Substitutions in an antibody Fv against a Mucilaginibacter YCII-related domain-containing protein

Target, the YCII-related domain-containing protein: MIHASAYKDPHHVMLFFEEITNAANHQQCLTDRVGYYEELKSNGKVVISGNFWNQDKNFVIVSVSNDDELLHIIENDPAIKQNVLELVKAMPF

Starting heavy and light chains, each numbered sequentially: VH: QVQLVQSGAEVKKPGSSVKVSCKASGIDFRFIIISWVRQAPGQGLEWIGGIDTFSEKTNYNAKFQGRVTITVDKSTTTAYMELSSLRSEDTAVYFCARSNVRSQEAFFRVWGQGTTVTVSS VL: DIQMTQSPSSLSASVGDRVTITCKASQSISNYLAWYQQKPGKAPKFLIYAASSRASGVPDRFSGSGSGTDFTLTISSLQPEDFATYFCQQGYSYPLTFGQGTKLEIK

Predicted structure:
């Protein structure tokens, strides 16, 4: 594949999430979510996660090679599956 | 922040077609589902269909199958709904709405302002 | 197709009243039930999903309950801005379907 290497390199994407509902009422989901991203971090797929100060938003920085891999990470996030959070922006950097 | 902005009102003759646009902003257009819902004057809400912006797969209410086409233009972050063979009973306000992303439960968190389509002789 | 039937079709109430609107599905939809508020000339506004989960920013006076086929929206103390039409919607299976609406009017 003469041209494939440019599309296969991992890159960082910052994912921004917002609450669909009050996340404080969904503590088990949030606990499961921590475990989900810790597993991905141990596999090199997540770089860092956190919350913005004074906002209901949180973020995750992931290392992915394409949009299919990114979508897979998003779809399996417990807070996405349970409609506690929604993705609002995915910003490569 | 998340906005869906629709094209303006249309007056159409029976038998013609209408194409309504829905431009999304404030959200990543790659990973959403855009649905279309209509409301006839003084009536309830009726789901027409939707499109997954990633795969471009569509799902239509069988009532509209064969008359409706829903598409997206990823470069302009815009969804379109085209309804053909218009009849007077198609007179309604047409809304686009963003469905929750990739969930077993479907609901509409964000709605466009609506586009009035009037079908008359 | 899953039919959604709301009751009542309309009601009149005063500011401060407690109001209950019901929604019945023609078959079980688990808890996949959403509620919307719509004012004249405006798009519907998302209130509740999963039968009882309030959307972020929706006042506490709005509450939902139910599962299976029978669902209820309650407004505990009506405010002037609550006079509107309310719709339930099942999100369980395609085609997605709405109740016929309940118009809540000032007495």
């Amino acid at each position: 594949m003469i041209h494939a290497s440019a599309y296969k390199d991992p890159h960082h994407v910052m994912l921004f999430f917002e609450e669909i509902t009050n996340a404080a009422n969904h503590q088990q989901c949030l606990t499961d979510r921590v475990g989900y991203y810790e597993e991905l971090k141990s596999n090199g797929k997540v770089v860092i996660s956190g919350n913005f100060w004074n906002q209901d938003k949180n973020f995750v920085i992931v290392s992915v090679s394409n949009d299919d891999e990114l979508l897979h990470i998003i779809e399996n996030d417990p807070a996405i599956k349970q409609n506690v959070l929604e993705l609002v922006k995915a910003m490569p950097f | 922040q998340v906005q869906l902005v629709q094209s303006g009102a249309e007056v159409k003759k029976p038998g013609s077609s209408v194409k309504v646009s829905c431009k999304a902003s404030g959200i990543d257009f790659r990973f959403i589902i855009i649905s279309w819902v209509r409301q006839a004057p003084g009536q309830g809400l009726e789901w027409i269909g939707g499109i997954d912006t990633f795969s471009e797969k569509t799902n239509y209410n069988a009532k509209f199958q064969g008359r409706v086409t829903i598409t997206v233009d990823k470069s302009t972050t815009t969804a379109y709904m085209e309804l053909s063979s218009l009849r007077s009973e198609d007179t309604a306000v047409y809304f686009c709405a963003r469905s929750n992303v990739r969930s077993q439960e479907a609901f509409f968190r964000v709605w466009g302002q609506g586009t009035t389509v009037t079908v008359s002789s | 197709d899953i039919q959604m039937t709301q009751s009542p079709s309309s009601l009149s109430a005063s500011v401060g009243d407690r109001v209950t609107i019901t929604c019945k599905a023609s078959q079980s939809i688990s808890n996949y039930l959403a509620w919307y508020q719509q004012k004249p000339g405006k798009a519907p506004k998302f209130l509740i999903y999963a039968a009882s989960s309030r959307a972020s920013g929706v006042p506490d006076r709005f509450s939902g309950s139910g599962s299976g086929t029978d669902f209820t929206l309650t407004i505990s103390s009506l405010q002037p801005e609550d006079f509107a039409t309310y719709f339930c919607q099942q999100g369980y299976s395609y085609p997605l379907t709405f109740g016929q609406g309940t118009k809540l009017e000032i007495k």

Every structure and binding outcome here comes from computation, not measurement.

Step 1. Heavy Gln104, in CDR-H3, has no steady target contact. What happens to binding in the heavy Gln104Glu variant? Prediction: It likely goes down. The variant has no reliable pose, so contacts cannot explain the loss. The starting sequence remains the working design.

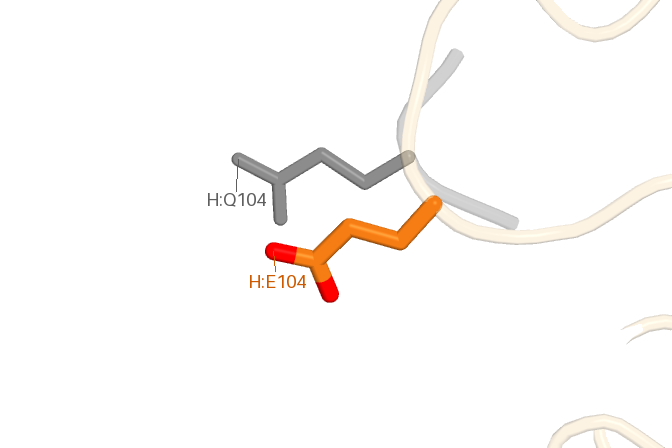
Heavy Gln104Glu, with the old side chain gray and the new orange; target residues, blue in close-ups, are too distant to appear. Dashes in these pictures mark polar contacts in a single prediction; the discussion ignores those that don't recur across predictions.

Step 2. Heavy Asp52, in CDR-H2, also lacks a steady contact. Does heavy Asp52Arg + heavy Gln104Glu improve or worsen binding? Prediction: It greatly worsens modelled binding. No dependable pose emerges. The drop exceeds that for Glu104 alone, which suggests that the charge reversal adds harm.

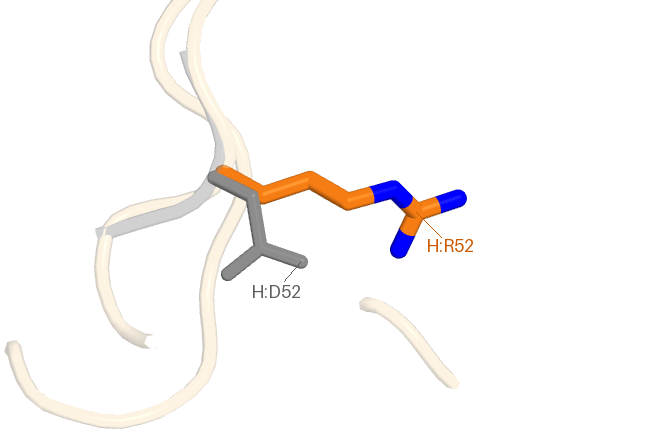
Heavy Asp52Arg overlaid on the earlier pose, with no target residue near enough to draw.

Step 3. Heavy Arg109 forms a salt bridge with target Glu86, rests against Ile20 and Glu86, and hydrogen-bonds to the Glu19 backbone. The light Arg54 backbone bonds to target Thr21. Is heavy Arg109Ser + light Arg54Phe favourable or unfavourable? Prediction: Strongly unfavourable. The new contacts are uncertain. Losing the salt bridge is a plausible cause, but neither substitution is tested alone.

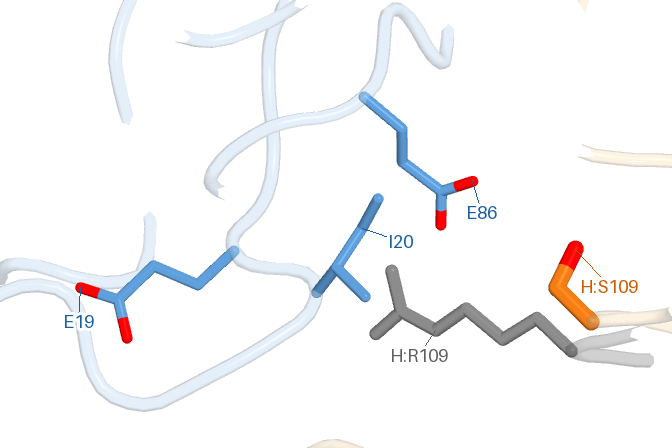
Heavy Arg109Ser with target Glu19, Ile20 and Glu86.

Step 4. At the same positions, how would heavy Arg109Gly + light Arg54Tyr change engagement with the target? Prediction: It likely weakens engagement. No trustworthy pose results. Glycine, like serine, cannot pair with target Glu86, though the light substitution may also contribute.

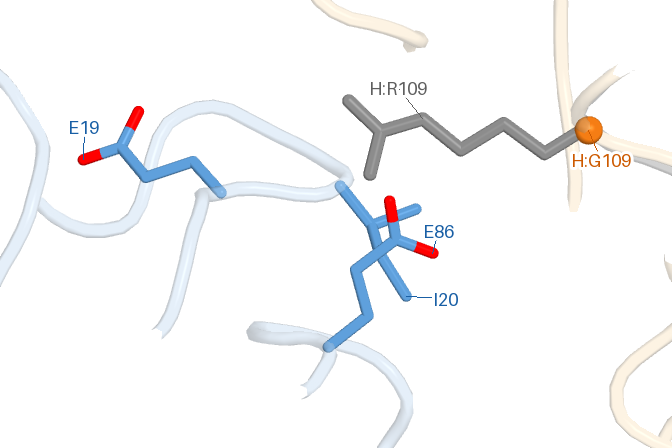
Heavy Arg109Gly overlaid on the earlier pose, with target Glu19, Ile20 and Glu86.

Step 5. Heavy Phe31, in CDR-H1, lies against target helix residues Asp67, Leu70, Leu71 and Ile74, while light Arg54 bonds to target Thr21. With heavy Phe31Met + light Arg54Lys, does the binder hold on differently? Prediction: Yes, its modelled hold loosens. The pose is unresolved. Flexible methionine may cover this largely hydrophobic patch less well than a ring, but the two effects cannot be separated.

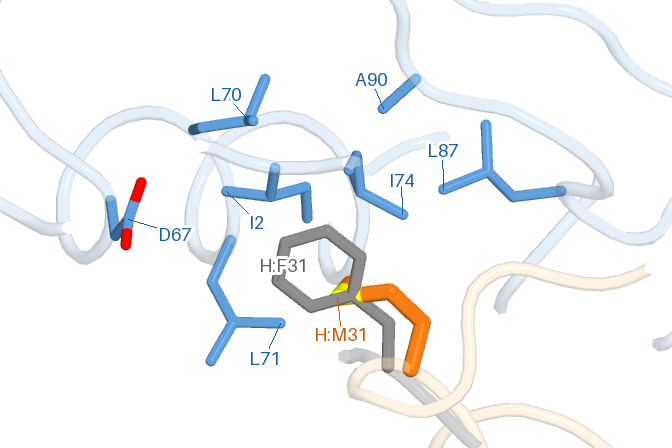
Heavy Phe31Met with target residues including Leu70, Leu71 and Ile74.

Step 6. Heavy Arg30 forms a salt bridge with target Asp67 and bonds to the Ala90 backbone. Light Ser56 shares a backbone hydrogen bond with target Ile20. What happens to binding with heavy Arg30Ala + light Ser56Thr? Prediction: It likely falls sharply. The variant cannot be placed reliably. Alanine can make neither of arginine's polar contacts, which may explain part of the loss.

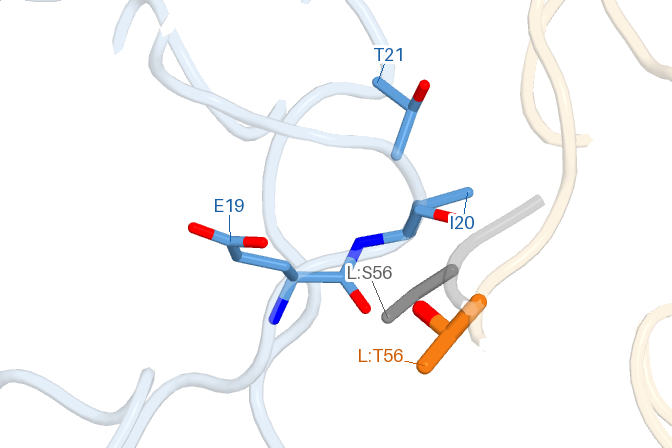
Light Ser56Thr overlaid on the earlier pose, with target Glu19, Ile20 and Thr21.

Step 7. Heavy Asp52 has no steady partner on the target. Does heavy Asp52Arg alone improve or worsen binding? Prediction: It greatly worsens computed binding. No clear pose shows why. A larger, oppositely charged residue might disturb the neighbouring loops.

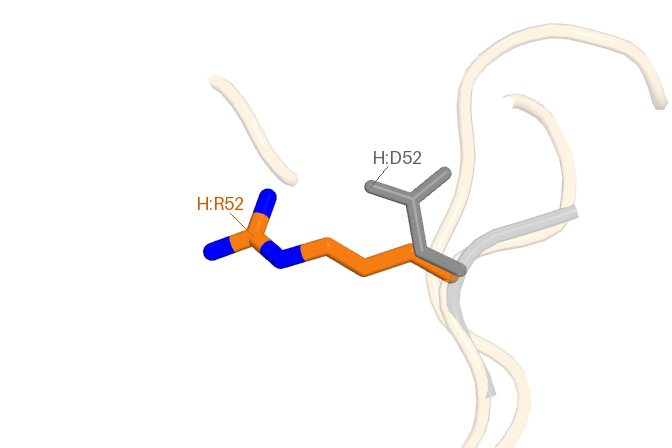
Heavy Asp52Arg overlaid on the earlier pose, with no target residue in range.

Step 8. Heavy Ile27 grazes target Leu87 and Val88. Heavy Arg102 touches target Leu71 and forms a salt bridge with Glu75. Is heavy Ile27Tyr + heavy Arg102Phe favourable or unfavourable? Prediction: Strongly unfavourable. The pose is uncertain. The lost charge pair, crowding by tyrosine, or both could be responsible.

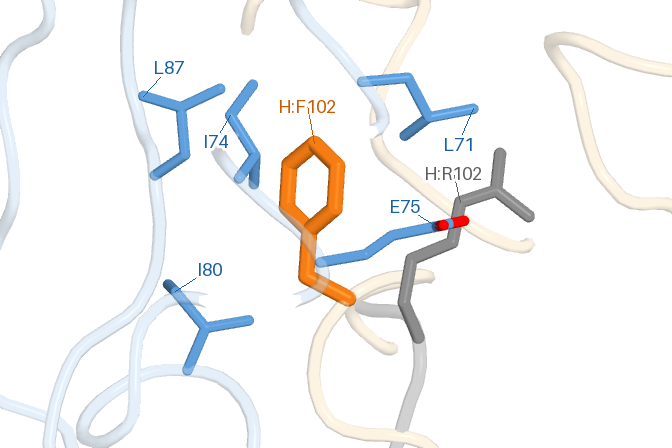
Heavy Arg102Phe overlaid on the earlier pose, with target residues including Leu71 and Glu75.

Step 9. Heavy Arg30 reaches target Asp67 and Ala90. How would heavy Arg30Asn change engagement? Prediction: It is expected to weaken. No firm pose emerges. Asparagine can hydrogen-bond but is short and neutral, so length and positive charge probably matter here.

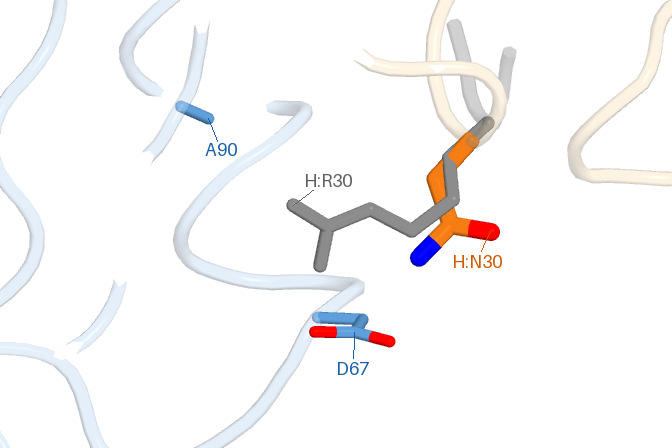
Heavy Arg30Asn with target Asp67 and Ala90.

Step 10. In CDR-H3, heavy Phe107 rests against target Ile20 and Asn83, while heavy Gln104 has no steady partner. Does heavy Gln104Glu + heavy Phe107Val affect binding? Prediction: It seems to, as modelled binding improves. Glu104 lies against target Lys81 and shares a backbone hydrogen bond with it, while Val107 only brushes target Asn83. Heavy Asn100 gains contact with target Ile80, heavy Phe31 trades target Asp67 for Leu87, and heavy Ser103 loses its bond to target Asn83. Since Glu104 alone is unfavourable, the smaller valine may let the loop settle differently. Both substitutions enter the working design.

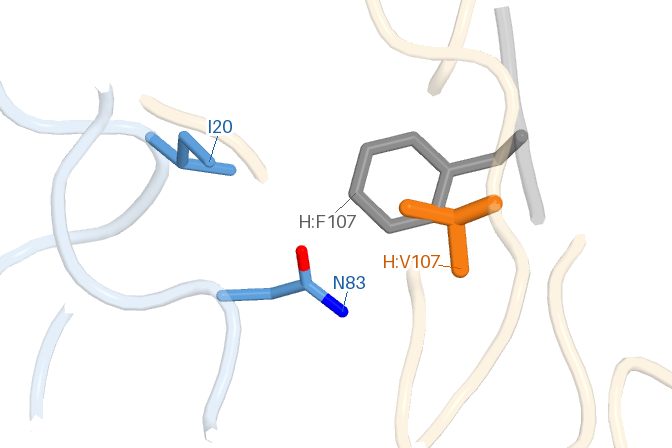
Heavy Phe107Val with target Ile20 and Asn83.

Step 11. Heavy Phe31 now sits among target Leu70, Leu71, Ile74 and Leu87, and light Arg54 still bonds to target Thr21. With heavy Phe31Pro + light Arg54Ser, does the binder hold on differently? Prediction: Yes, its computed hold is far weaker. No reliable pose remains. Proline removes the aromatic ring and may distort the loop, although the serine's share is unknown.

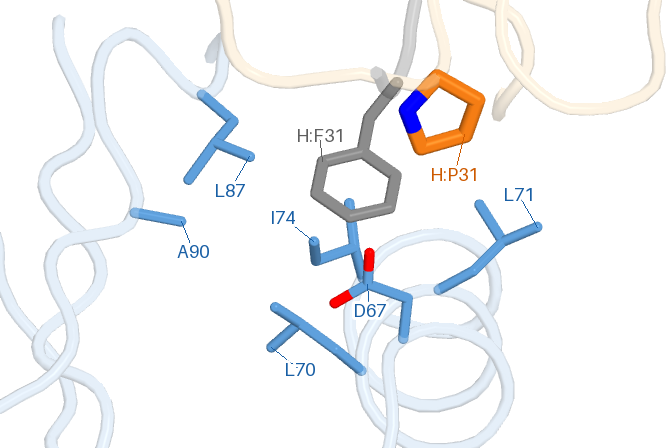
Heavy Phe31Pro overlaid on the earlier pose, with target residues including Leu70, Leu71, Ile74 and Leu87.

Step 12. Heavy Ser55, in CDR-H2, makes no steady target contact. What happens to binding with heavy Ser55Tyr? Prediction: It likely goes up. Tyrosine reaches target Leu71, probably covering hydrophobic helix surface beyond serine's reach. The working design takes up Tyr55.

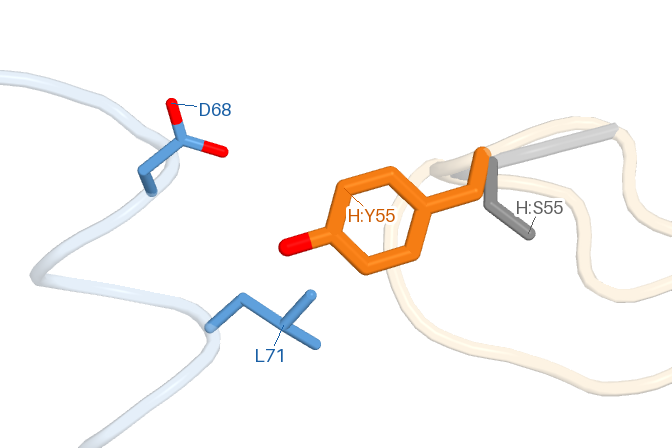
Heavy Ser55Tyr with target Asp68 and Leu71.

Step 13. Light Tyr49, a framework residue, touches target Thr21 and Asn83 and bonds to the Asn83 backbone. Does light Tyr49Trp improve or worsen binding? Prediction: It greatly worsens modelled binding. Tryptophan keeps both neighbours, adds target His26 and bonds to the Gln82 backbone instead. The contacts do not readily explain so large a loss, though the bulkier ring may fit poorly.

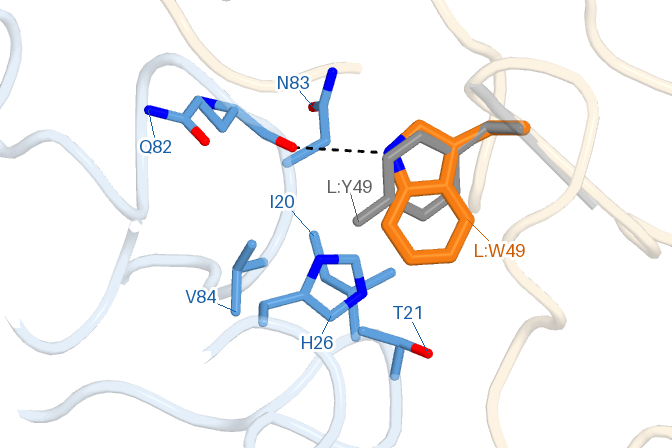
Light Tyr49Trp with target residues including Thr21, His26, Gln82 and Asn83.

Step 14. Heavy Glu104 engages target Lys81, and heavy Val107 grazes target Asn83. Is heavy Glu104Gln + heavy Val107Phe favourable or unfavourable? Prediction: Strongly unfavourable. Phe107 regains target Ile20 and Asn83, but Gln104 lets go of target Lys81, and heavy Asn100 loses its bonds to the target backbone at Ile80 and Leu85. These loop contacts appear to be worth more than the ring's packing.

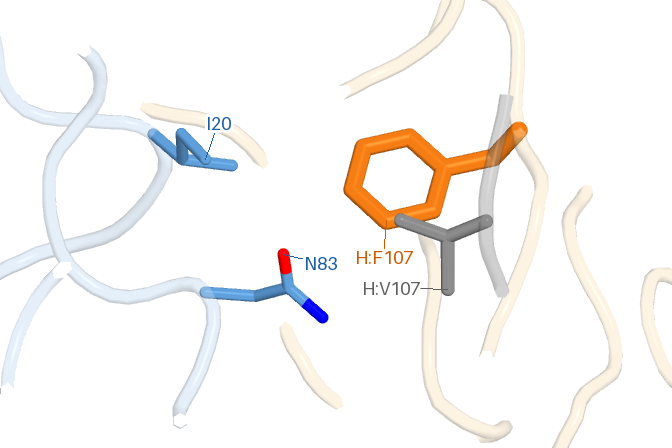
Heavy Val107Phe with target Ile20 and Asn83.

Step 15. Heavy Phe31 contacts target Leu70, Leu71, Ile74 and Leu87, and light Ser56 bonds to the target Ile20 backbone. How would heavy Phe31Leu + light Ser56Trp change engagement? Prediction: It likely weakens it greatly. Trp56 keeps the backbone bond and adds target Thr21, Asn22 and Asp56. However, Leu31 misses target Leu70, heavy Asp28 and Arg30 lose their bonds to target Ala90, and heavy Phe54 leaves target Asp68. Either substitution might unseat the heavy loops.

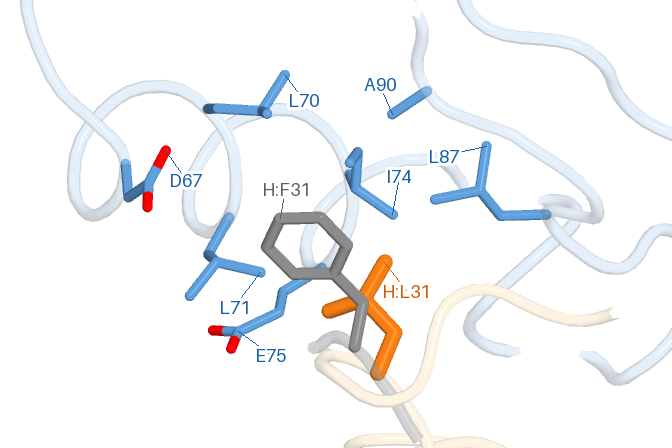
Heavy Phe31Leu with target residues including Leu70, Leu71, Ile74 and Leu87.

Step 16. Heavy Glu104 meets target Lys81 through packing and a backbone bond. Does heavy Glu104Thr affect binding? Prediction: It seems to, as computed binding weakens. Threonine keeps that bond and adds another to the Lys81 backbone, but the packing passes to heavy Ser103. Glutamate's length and negative charge may suit the lysine better in this loop arrangement, although no salt bridge is modelled.

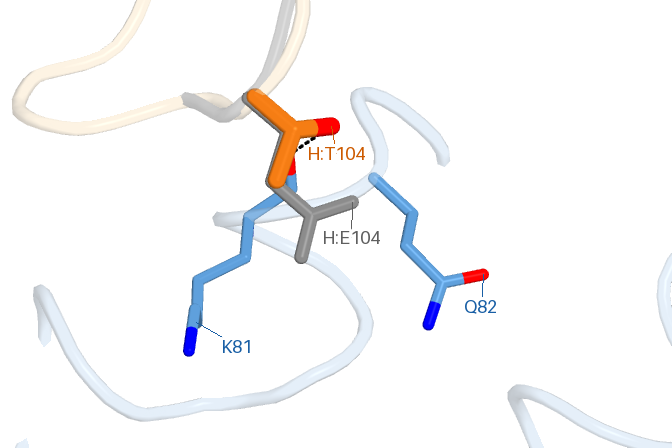
Heavy Glu104Thr with target Lys81 and Gln82.

Step 17. Heavy Arg98 forms a salt bridge with target Glu86, and light Ala55 skims target Ile20 and Thr21. With heavy Arg98Lys + light Ala55Gly, does the binder hold on differently? Prediction: Yes, it is expected to hold on better. Both new residues keep the old contacts. Heavy Val101 shifts from target Leu71 to Glu75, and heavy Val107 settles against target Asn83. A subtle repacking may be the reason, with neither substitution creditable alone. Both join the working design.

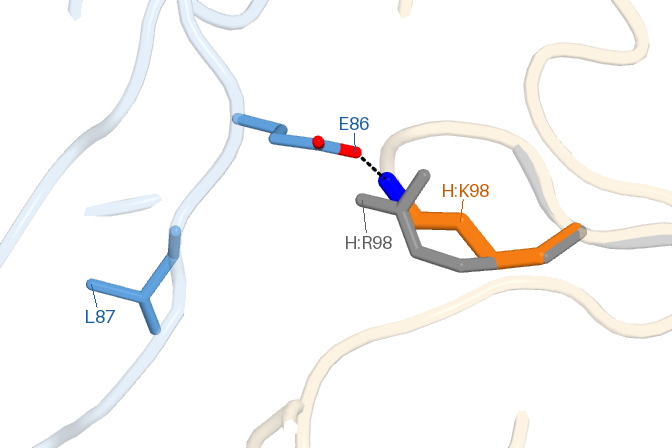
Heavy Arg98Lys with target Glu86 and Leu87.

The best design overall carries heavy Ser55Tyr + Arg98Lys + Gln104Glu + Phe107Val and light Ala55Gly. Its interface is modelled with confidence, and it is predicted to bind far better than the start.

Its sequence: VH: QVQLVQSGAEVKKPGSSVKVSCKASGIDFRFIIISWVRQAPGQGLEWIGGIDTFYEKTNYNAKFQGRVTITVDKSTTTAYMELSSLRSEDTAVYFCAKSNVRSEEAVFRVWGQGTTVTVSS VL: DIQMTQSPSSLSASVGDRVTITCKASQSISNYLAWYQQKPGKAPKFLIYAASSRGSGVPDRFSGSGSGTDFTLTISSLQPEDFATYFCQQGYSYPLTFGQGTKLEIK

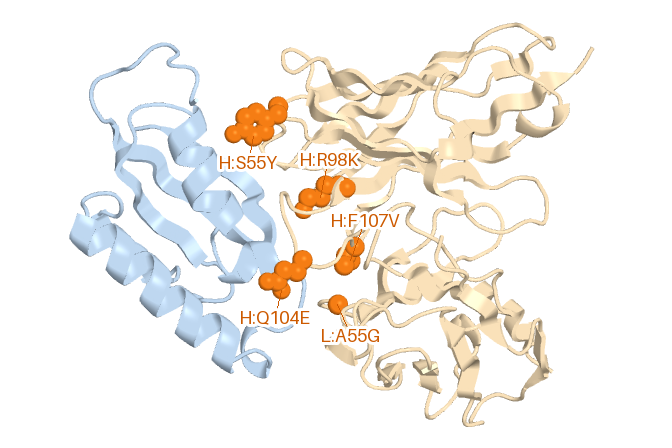
The final complex, with the target pale blue, the binder pale orange and side chains that differ from the start as orange spheres.

What does this target want from a binder? The predictions favour aromatic side chains at heavy 31, 54 and 55, covering the target helix around Leu71. They also favour positive charges facing its acidic residues: heavy Arg30 for target Asp67, heavy Arg102 for target Glu75, and heavy Lys98 and Arg109 for target Glu86. In CDR-H3, they prefer a small Val107 together with Glu104, an arrangement in which the loop bonds to the target backbone at Ile80, Lys81 and Leu85. Light Tyr49 fits against target Asn83, while the backbones of heavy Asp28, light Arg54 and light Ser56 bond to target Val88, Thr21 and Ile20, respectively.

The predictions argue against arginine at heavy 52, tryptophan at light 49, a short neutral residue at heavy 30, threonine at heavy 104, and heavy Glu104 alongside Phe107. Replacing heavy Phe31, Arg102 or Arg109, or light Arg54 or Ser56, also looks risky, though that evidence comes only from paired substitutions.